# A minibinder against a plant glutathione transferase

Target, a glutathione transferase from Pentapetalae: MAEQEKAVARFWAKFVEEKFTEVMRKVVFTKGEQQEKEVKEAKEAMEVLEGELKGKKFFGGDKIGLVDIVLGWISIWLEVMEETAGVRILDSEKCPWIHKWMHNFIDLSFVKENIPPRDKLVHYYQQIRQRVTSQ

Starting binder, 74 residues: QDLLDEFDFDEFEDDEDELIIEAIARAERMMMRFYDAADDDFDDDELQEDGEEFLRSMYNNFKSLVKYIREQFQ

Predicted structure:
Amino acid sequence: MAEQEKAVARFWAKFVEEKFTEVMRKVVFTKGEQQEKEVKEAKEAMEVLEGELKGKKFFGGDKIGLVDIVLGWISIWLEVMEETAGVRILDSEKCPWIHKWMHNFIDLSFVKENIPPRDKLVHYYQQIRQRVTSQ
Amino acid sequence: QDLLDEFDFDEFEDDEDELIIEAIARAERMMMRFYDAADDDFDDDELQEDGEEFLRSMYNNFKSLVKYIREQFQ
């Protein structure tokens, strides 16, 4: 991989880890006005990622790259987070490339084999959310 | 448990493997942010056991993903 391509990949991986993950954590673990602000931030961050992915099968192009690995973990959890918090972050009309990308990623057989039962995971995070936001 | 400790990094000797190792480290930090709920006062043993089970499942899923990716690059 060329040095410039590595630098771009590291930039987006850092964006995912530091910006998108933190915003999503706040969506799940805050409520009211603060949560509403974080939902807006999460949607905007998703649109930024949509722009980077547009026209490509993976963030790495034709093959899975650094960003795909890092963001892939959030893709597994996104529906759990949305259900836990009672919000919608991914709009497939605004982010069709991310929407398709997530289905391609989740359809990998080993991903399905190792995902915890979805309803238990939602219940777990709802218990934590209730404790953290019980004011 | 550290995901990096569970992989044989002697097999990661080129520049592509360096990026995979970096991706593992970032993914682990991201997973821990969701595992470490917002508060340190988490005394519910049953809830803690569920969290540990889910963390272990996420580690196993990520191990399988890394193996899959390496097979795609051969």
């Amino acid at each position: 991989m060329a040095e410039q391509e590595k630098a771009v990949a590291r930039f987006w991986a850092k964006f995912v880890e530091e910006k998108f993950t933190e915003v999503m954590r706040k969506v799940v673990f805050t409520k009211g006005e603060q949560q509403e602000k974080e939902v807006k931030e999460a949607k905007e961050a998703m649109e930024v990622l949509e722009g980077e992915l547009k026209g490509k099968k993976f963030f790495g192009g034709d093959k899975i790259g650094l960003v795909d690995i890092v963001l892939g973990w959030i893709s597994i959890w996104l529906e759990v987070m949305e259900e836990t918090a009672g919000v919608r972050i991914l709009d497939s009309e605004k982010c069709p490339w991310i929407h398709k990308w997530m289905h391609n990623f989740i359809d990998l057989s080993f991903v399905k084999e190792n995902i915890p039962p979805r309803d238990k995971l939602v219940h777990y995070y709802q218990q934590i959310r209730q404790r953290v936001t019980s004011q | 448990q550290d995901l990096l400790d569970e992989f044989d990094f002697d097999e990661f000797e080129d520049d592509e493997d360096e990026l995979i190792i970096e991706a593992i480290a970032r993914a682990e930090r991201m997973m821990m942010r969701f595992y470490d709920a917002a508060d340190d006062d988490f005394d519910d043993d049953e809830l803690q056991e569920d969290g540990e089970e889910f963390l272990r499942s996420m580690y196993n899923n990520f191990k399988s993903l890394v193996k899959y990716i390496r097979e795609q690059f051969q």

The site is mostly helical. The binder's second helix crosses the target's Arg10, Glu17 and a nonpolar strip around Leu66, Val70 and Trp73. Its third helix runs from the target's Tyr124 to Phe110. All structures and outcomes here are computed, not measured, and real binding may differ.

## The nonpolar strip and its charged edge

Step 1. Assuming the binder takes the swap phenylalanine 62 to tryptophan, the complex is predicted to be less stable. Phe62 rests on the target's Trp73, and the variant has no reliable placement. The larger ring may not fit. The starting binder remains the current lead.

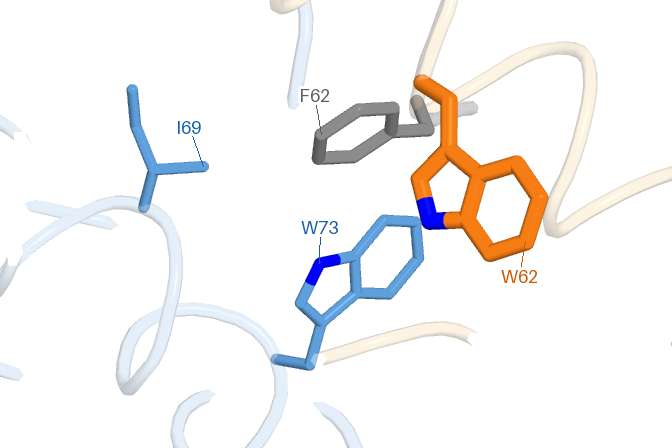
Phenylalanine 62 to tryptophan by the target's Ile69 and Trp73, with the old side chain gray, the new one orange and the target blue. The close-ups each come from a single predicted structure, whose polar contacts are dashed; the discussion ignores those that don't recur across predictions.

Step 2. Arginine 26 to tyrosine, glycine 51 to tyrosine, glutamate 53 to lysine and leucine 65 to isoleucine — predicted call: worse. The docking becomes uncertain. Two salt bridges are removed, Arg26 to the target's Glu17 and Glu53 to its Lys120, but no single swap can be blamed.

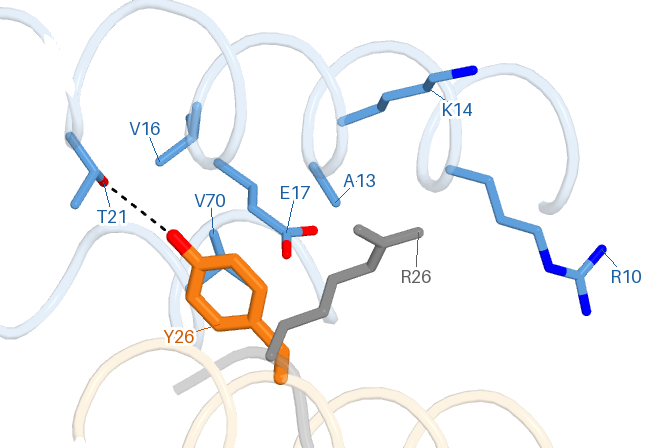
Arginine 26 to tyrosine near the target's Lys14, Glu17 and Val70.

Step 3. The methionine 30 to proline variant is compared with the current lead, and its predicted binding is worse. Met30 lies against the target's Val16, Glu17, Thr21, Val70 and Ile74. Proline gives up that reach and probably distorts the helix; no dependable pose emerges.

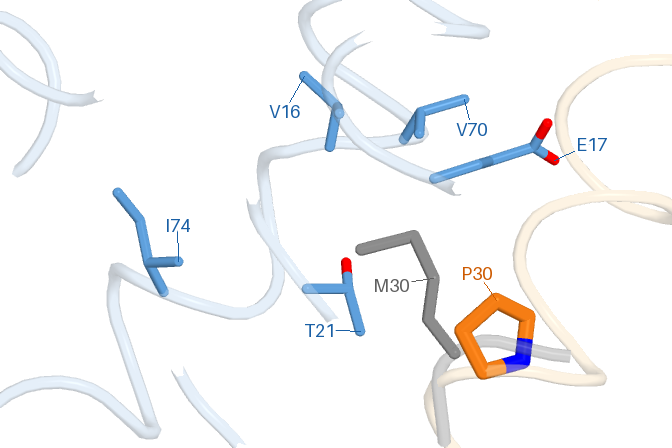
Methionine 30 to proline by the target's Val16, Thr21, Val70 and Ile74.

Step 4. The glutamate 18 to proline variant roughly keeps its predicted affinity. Neither side chain holds a lasting contact with the target, which likely explains the tolerance. The swap is not kept.

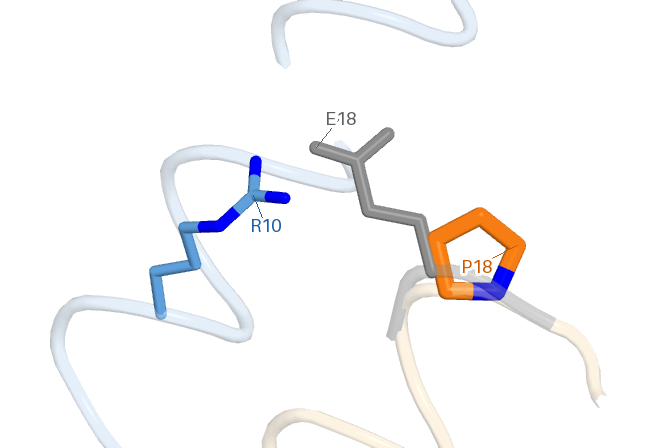
Glutamate 18 to proline near the target's Arg10.

Step 5. Glutamate 16 to proline, arginine 29 to methionine, phenylalanine 34 to arginine and leucine 47 to histidine are together expected to leave the binder less able to bind. The pose is unresolved. Arg29 had paired with the target's Glu17, Phe34 had met its Met24 and Met81, and Leu47 its Tyr124. Losing a charge pair and making nonpolar contacts polar could both matter.

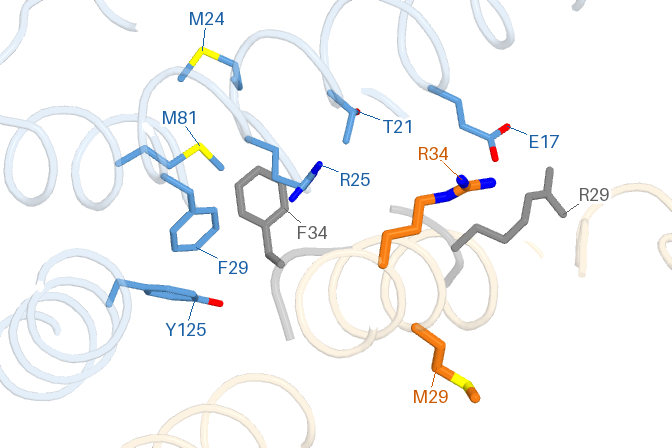
Phenylalanine 34 to arginine and arginine 29 to methionine, overlaid on the earlier pose, near the target's Glu17, Met24 and Met81.

Step 6. With alanine 27 to glutamate, the modelled complex is less stable. Ala27 makes no persistent contact, yet the variant cannot be placed reliably. It sits near the target's Ile69, Val70 and Trp73, where a carboxylate would probably lose water without finding a partner.

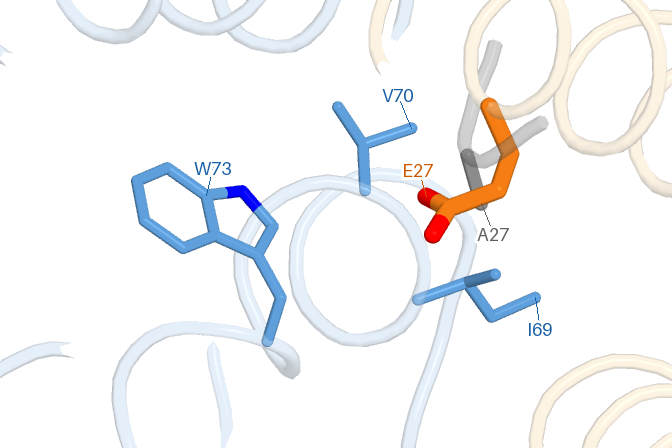
Alanine 27 to glutamate near the target's Ile69, Val70 and Trp73.

Step 7. Alanine 23 to serine with alanine 37 to isoleucine — predicted call: worse. Ala23 touches the target's Leu66 and Ile69, while Ala37 only grazes its Ile128. Added polarity at the first or bulk at the second might explain why the docking turns doubtful.

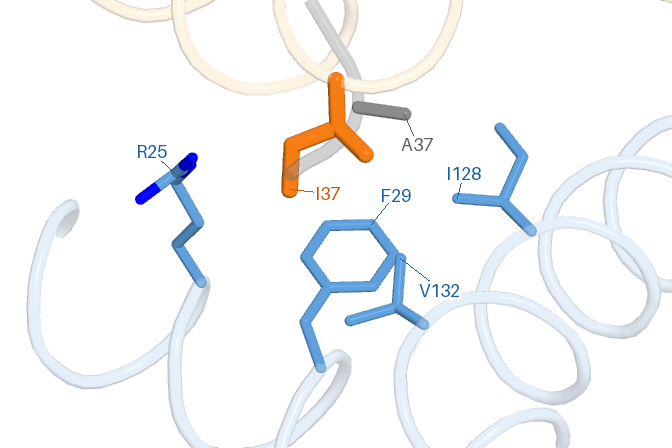
Alanine 37 to isoleucine near the target's Arg25, Ile128 and Val132.

Step 8. The variant with arginine 26 to glutamate and alanine 27 to serine is judged worse in predicted binding, again without a trustworthy pose. An acid replaces the partner of the target's Glu17, and a hydroxyl appears beside the nonpolar strip. Either could be responsible.

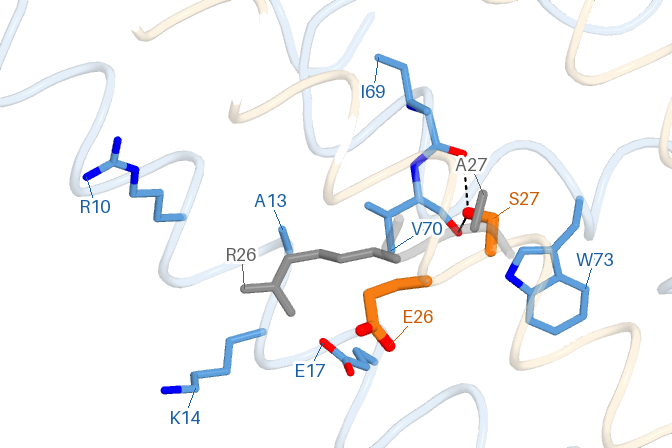
Arginine 26 to glutamate and alanine 27 to serine near the target's Glu17, Val70 and Trp73.

Step 9. The glutamate 18 to glutamine variant holds about the same predicted affinity. Like proline, glutamine finds no steady partner here. The starting binder is still the current lead.

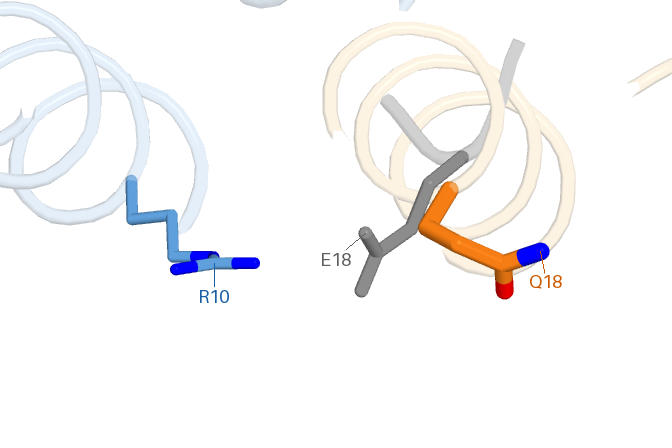
Glutamate 18 to glutamine near the target's Arg10.

## The proline loop and the patch by Phe110

Step 10. Aspartate 50 to leucine with serine 57 to tyrosine is predicted to leave the binder better able to bind. The old side chains only brush the target. Leu50 now rests on its Tyr124, and Tyr57 covers its loop from Asn114 through Ile115 and Pro116 to Pro117. Both plausibly help by burying nonpolar surface, and the pair becomes the current lead.

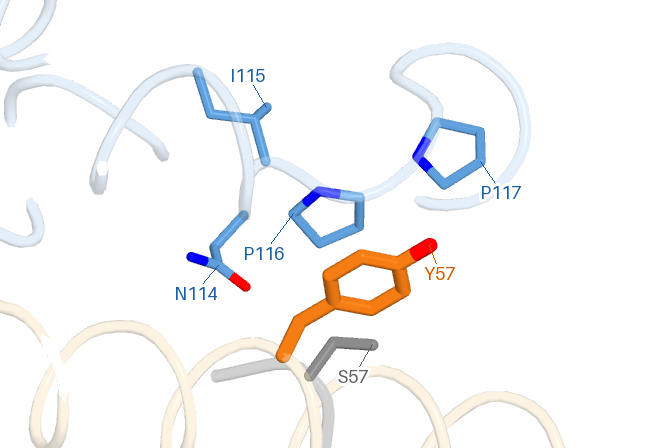
Serine 57 to tyrosine by the target's Asn114, Ile115, Pro116 and Pro117.

Step 11. If the binder acquires asparagine 61 to tyrosine, the complex is predicted to be far more stable. Asn61 touches the target's Asn114 and hydrogen-bonds to its backbone. Tyrosine gives up that bond but also reaches the target's Ile76, Phe110 and Val111, suggesting that filling this patch is worth more. The swap joins the current lead.

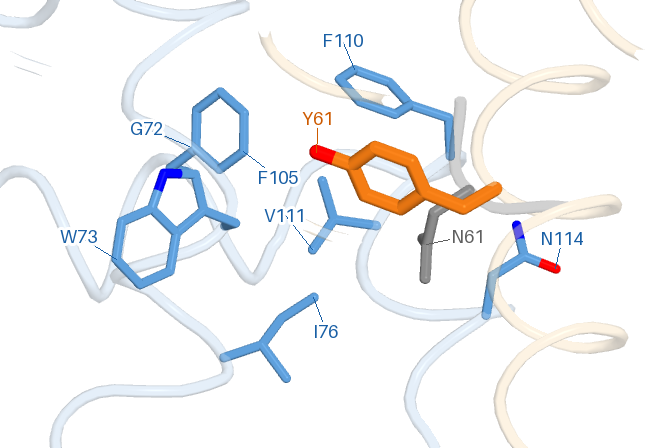
Asparagine 61 to tyrosine by the target's Ile76, Phe110, Val111 and Asn114.

Step 12. Tyrosine 57 to phenylalanine — predicted call: little difference. The ring leaves the target's Asn114 and Ile115 but stays on Pro116 and Pro117, so covering the prolines seems to be what counts. Tyr57 stays.

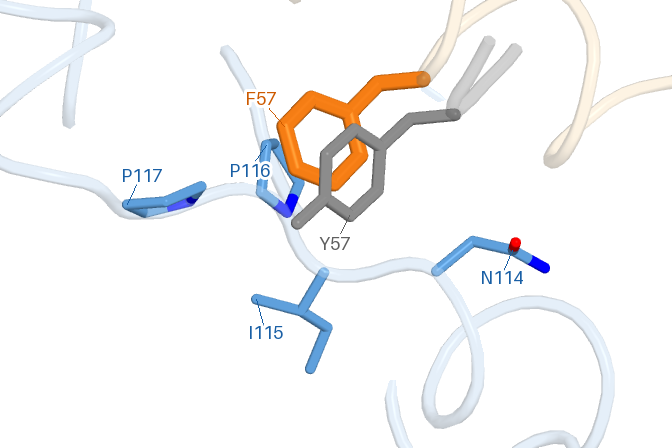
Tyrosine 57 to phenylalanine by the target's Asn114, Pro116 and Pro117.

Step 13. Against the current lead, tyrosine 61 to phenylalanine gives worse predicted binding. Phenylalanine keeps tyrosine's neighbors and adds the target's Trp73 and Phe105, so the local contacts do not explain the drop. Elsewhere, the binder's Phe34 and Tyr35 lose some packing. Tyr61 stays.

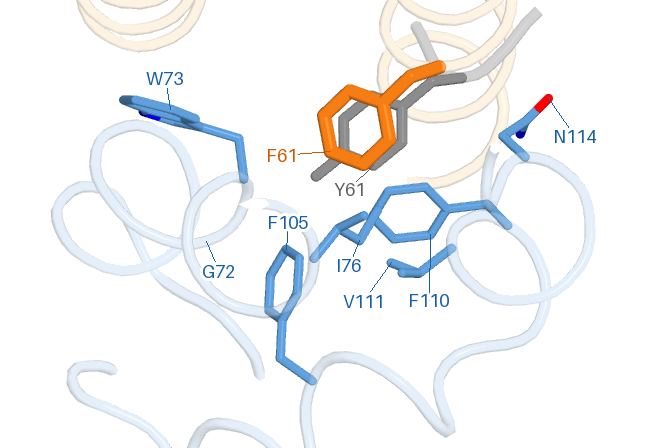
Tyrosine 61 to phenylalanine by the target's Trp73, Phe105, Phe110 and Val111.

Step 14. The variant with isoleucine 20 to tyrosine, arginine 26 to valine, tyrosine 35 to glutamate and tyrosine 61 to leucine gains predicted affinity and becomes the current lead. Val26 trades a salt bridge to the target's Glu17 for a seat on its Ile69 and Val70. Leu61 settles on the target's Trp73 and Val111, while positions 20 and 35 lose their contacts. The binder's previously idle Glu18 now pairs with the target's Lys6 and Arg10. Credit cannot be divided, but neither Arg26 nor a ring at 61 is indispensable.

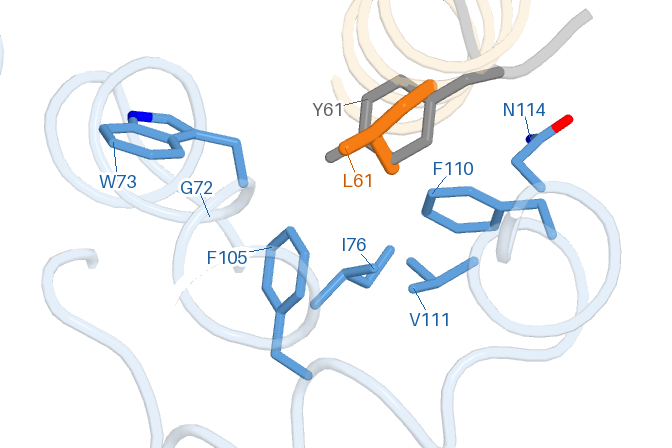
Tyrosine 61 to leucine by the target's Trp73, Phe110 and Val111.

## Around the target's Arg10

Step 15. Glutamate 22 to isoleucine is expected to leave the binder far less able to bind. Glu22 forms a salt bridge with the target's Arg10 and lies against its Leu66; isoleucine holds neither. The charge pair probably anchors this end of the helix in the current lead, although it lapsed harmlessly in step 12. Glu22 stays.

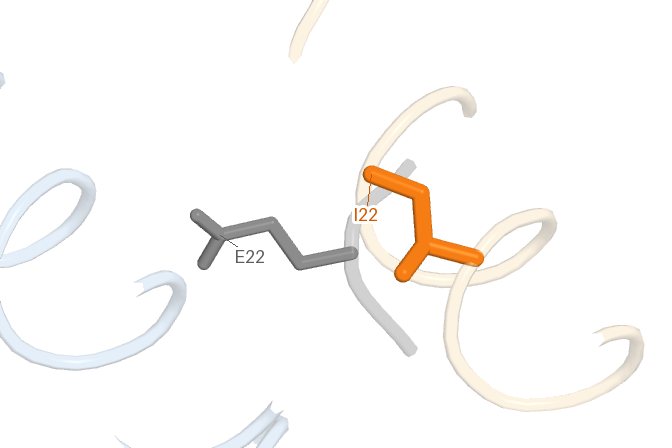
Glutamate 22 to isoleucine, with the old binder overlaid on the new pose and no target residue near enough to draw.

Step 16. Assuming the binder acquires glutamate 22 to tryptophan and tyrosine 57 to methionine, the modelled complex is far less stable. Trp22 touches the target's Arg10 and Ala13 but cannot form the salt bridge. Met57 retains only the target's prolines, as phenylalanine did without penalty. That points toward position 22, though methionine may contribute. Neither swap is kept.

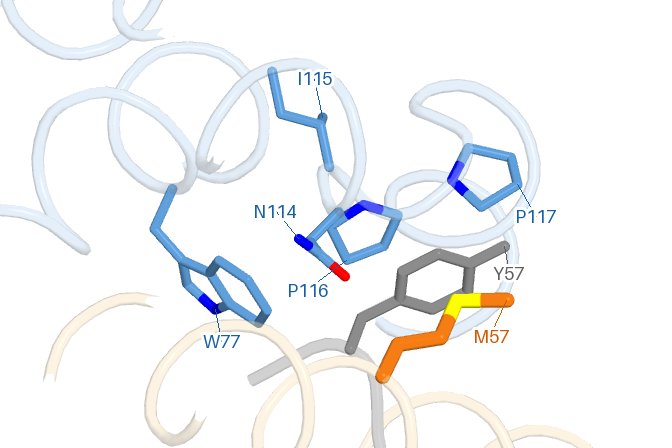
Tyrosine 57 to methionine by the target's Trp77, Asn114, Pro116 and Pro117.

## What the target wants

The best design comes from step 14, with a confidently modelled interface and far better predicted binding than the start. It carries the new residues Tyr20, Val26, Glu35, Leu50, Tyr57 and Leu61.

Final binder: QDLLDEFDFDEFEDDEDELYIEAIAVAERMMMRFEDAADDDFDDDELQELGEEFLRYMYNLFKSLVKYIREQFQ

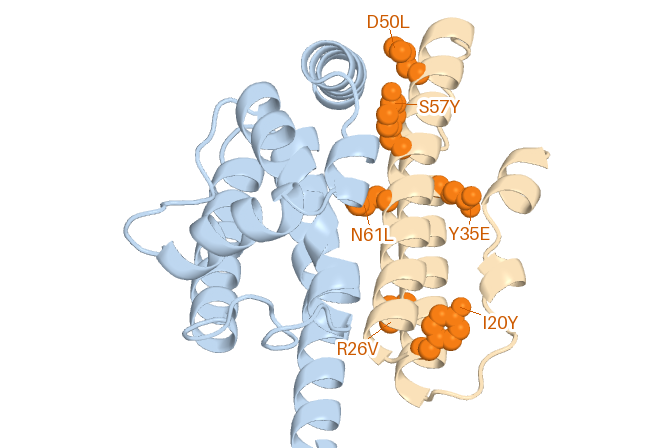
The final complex, with the target pale blue, the binder pale orange and side chains that differ from the start as orange spheres.

The predictions favor a nonpolar center. The binder's Val26, Met30, Phe34, Met58 and Phe62 cover the target's strip from Ile69 to Trp77. Position 61 suits tyrosine or, alongside the other step 14 swaps, leucine near the target's Val111. Position 57 takes an aromatic ring over the target's prolines. The binder's Leu47, Leu50 and Phe54 surround the target's Tyr124, while its Leu65 and Tyr68 rest on the target's Phe110.

At the rim, the predictions favor complementary charges, most clearly the binder's Glu22 against the target's Arg10. The final model also pairs the binder's Glu18 with Lys6 and Arg10, Arg29 and Arg33 with Glu17, Asp44 with Arg131, and Glu53 with Lys120, though their individual worth in this design is untested.

The predictions disfavor a nonpolar residue at binder position 22, an acid at 27, proline at 30, tryptophan at 62, and phenylalanine in place of tyrosine at 61.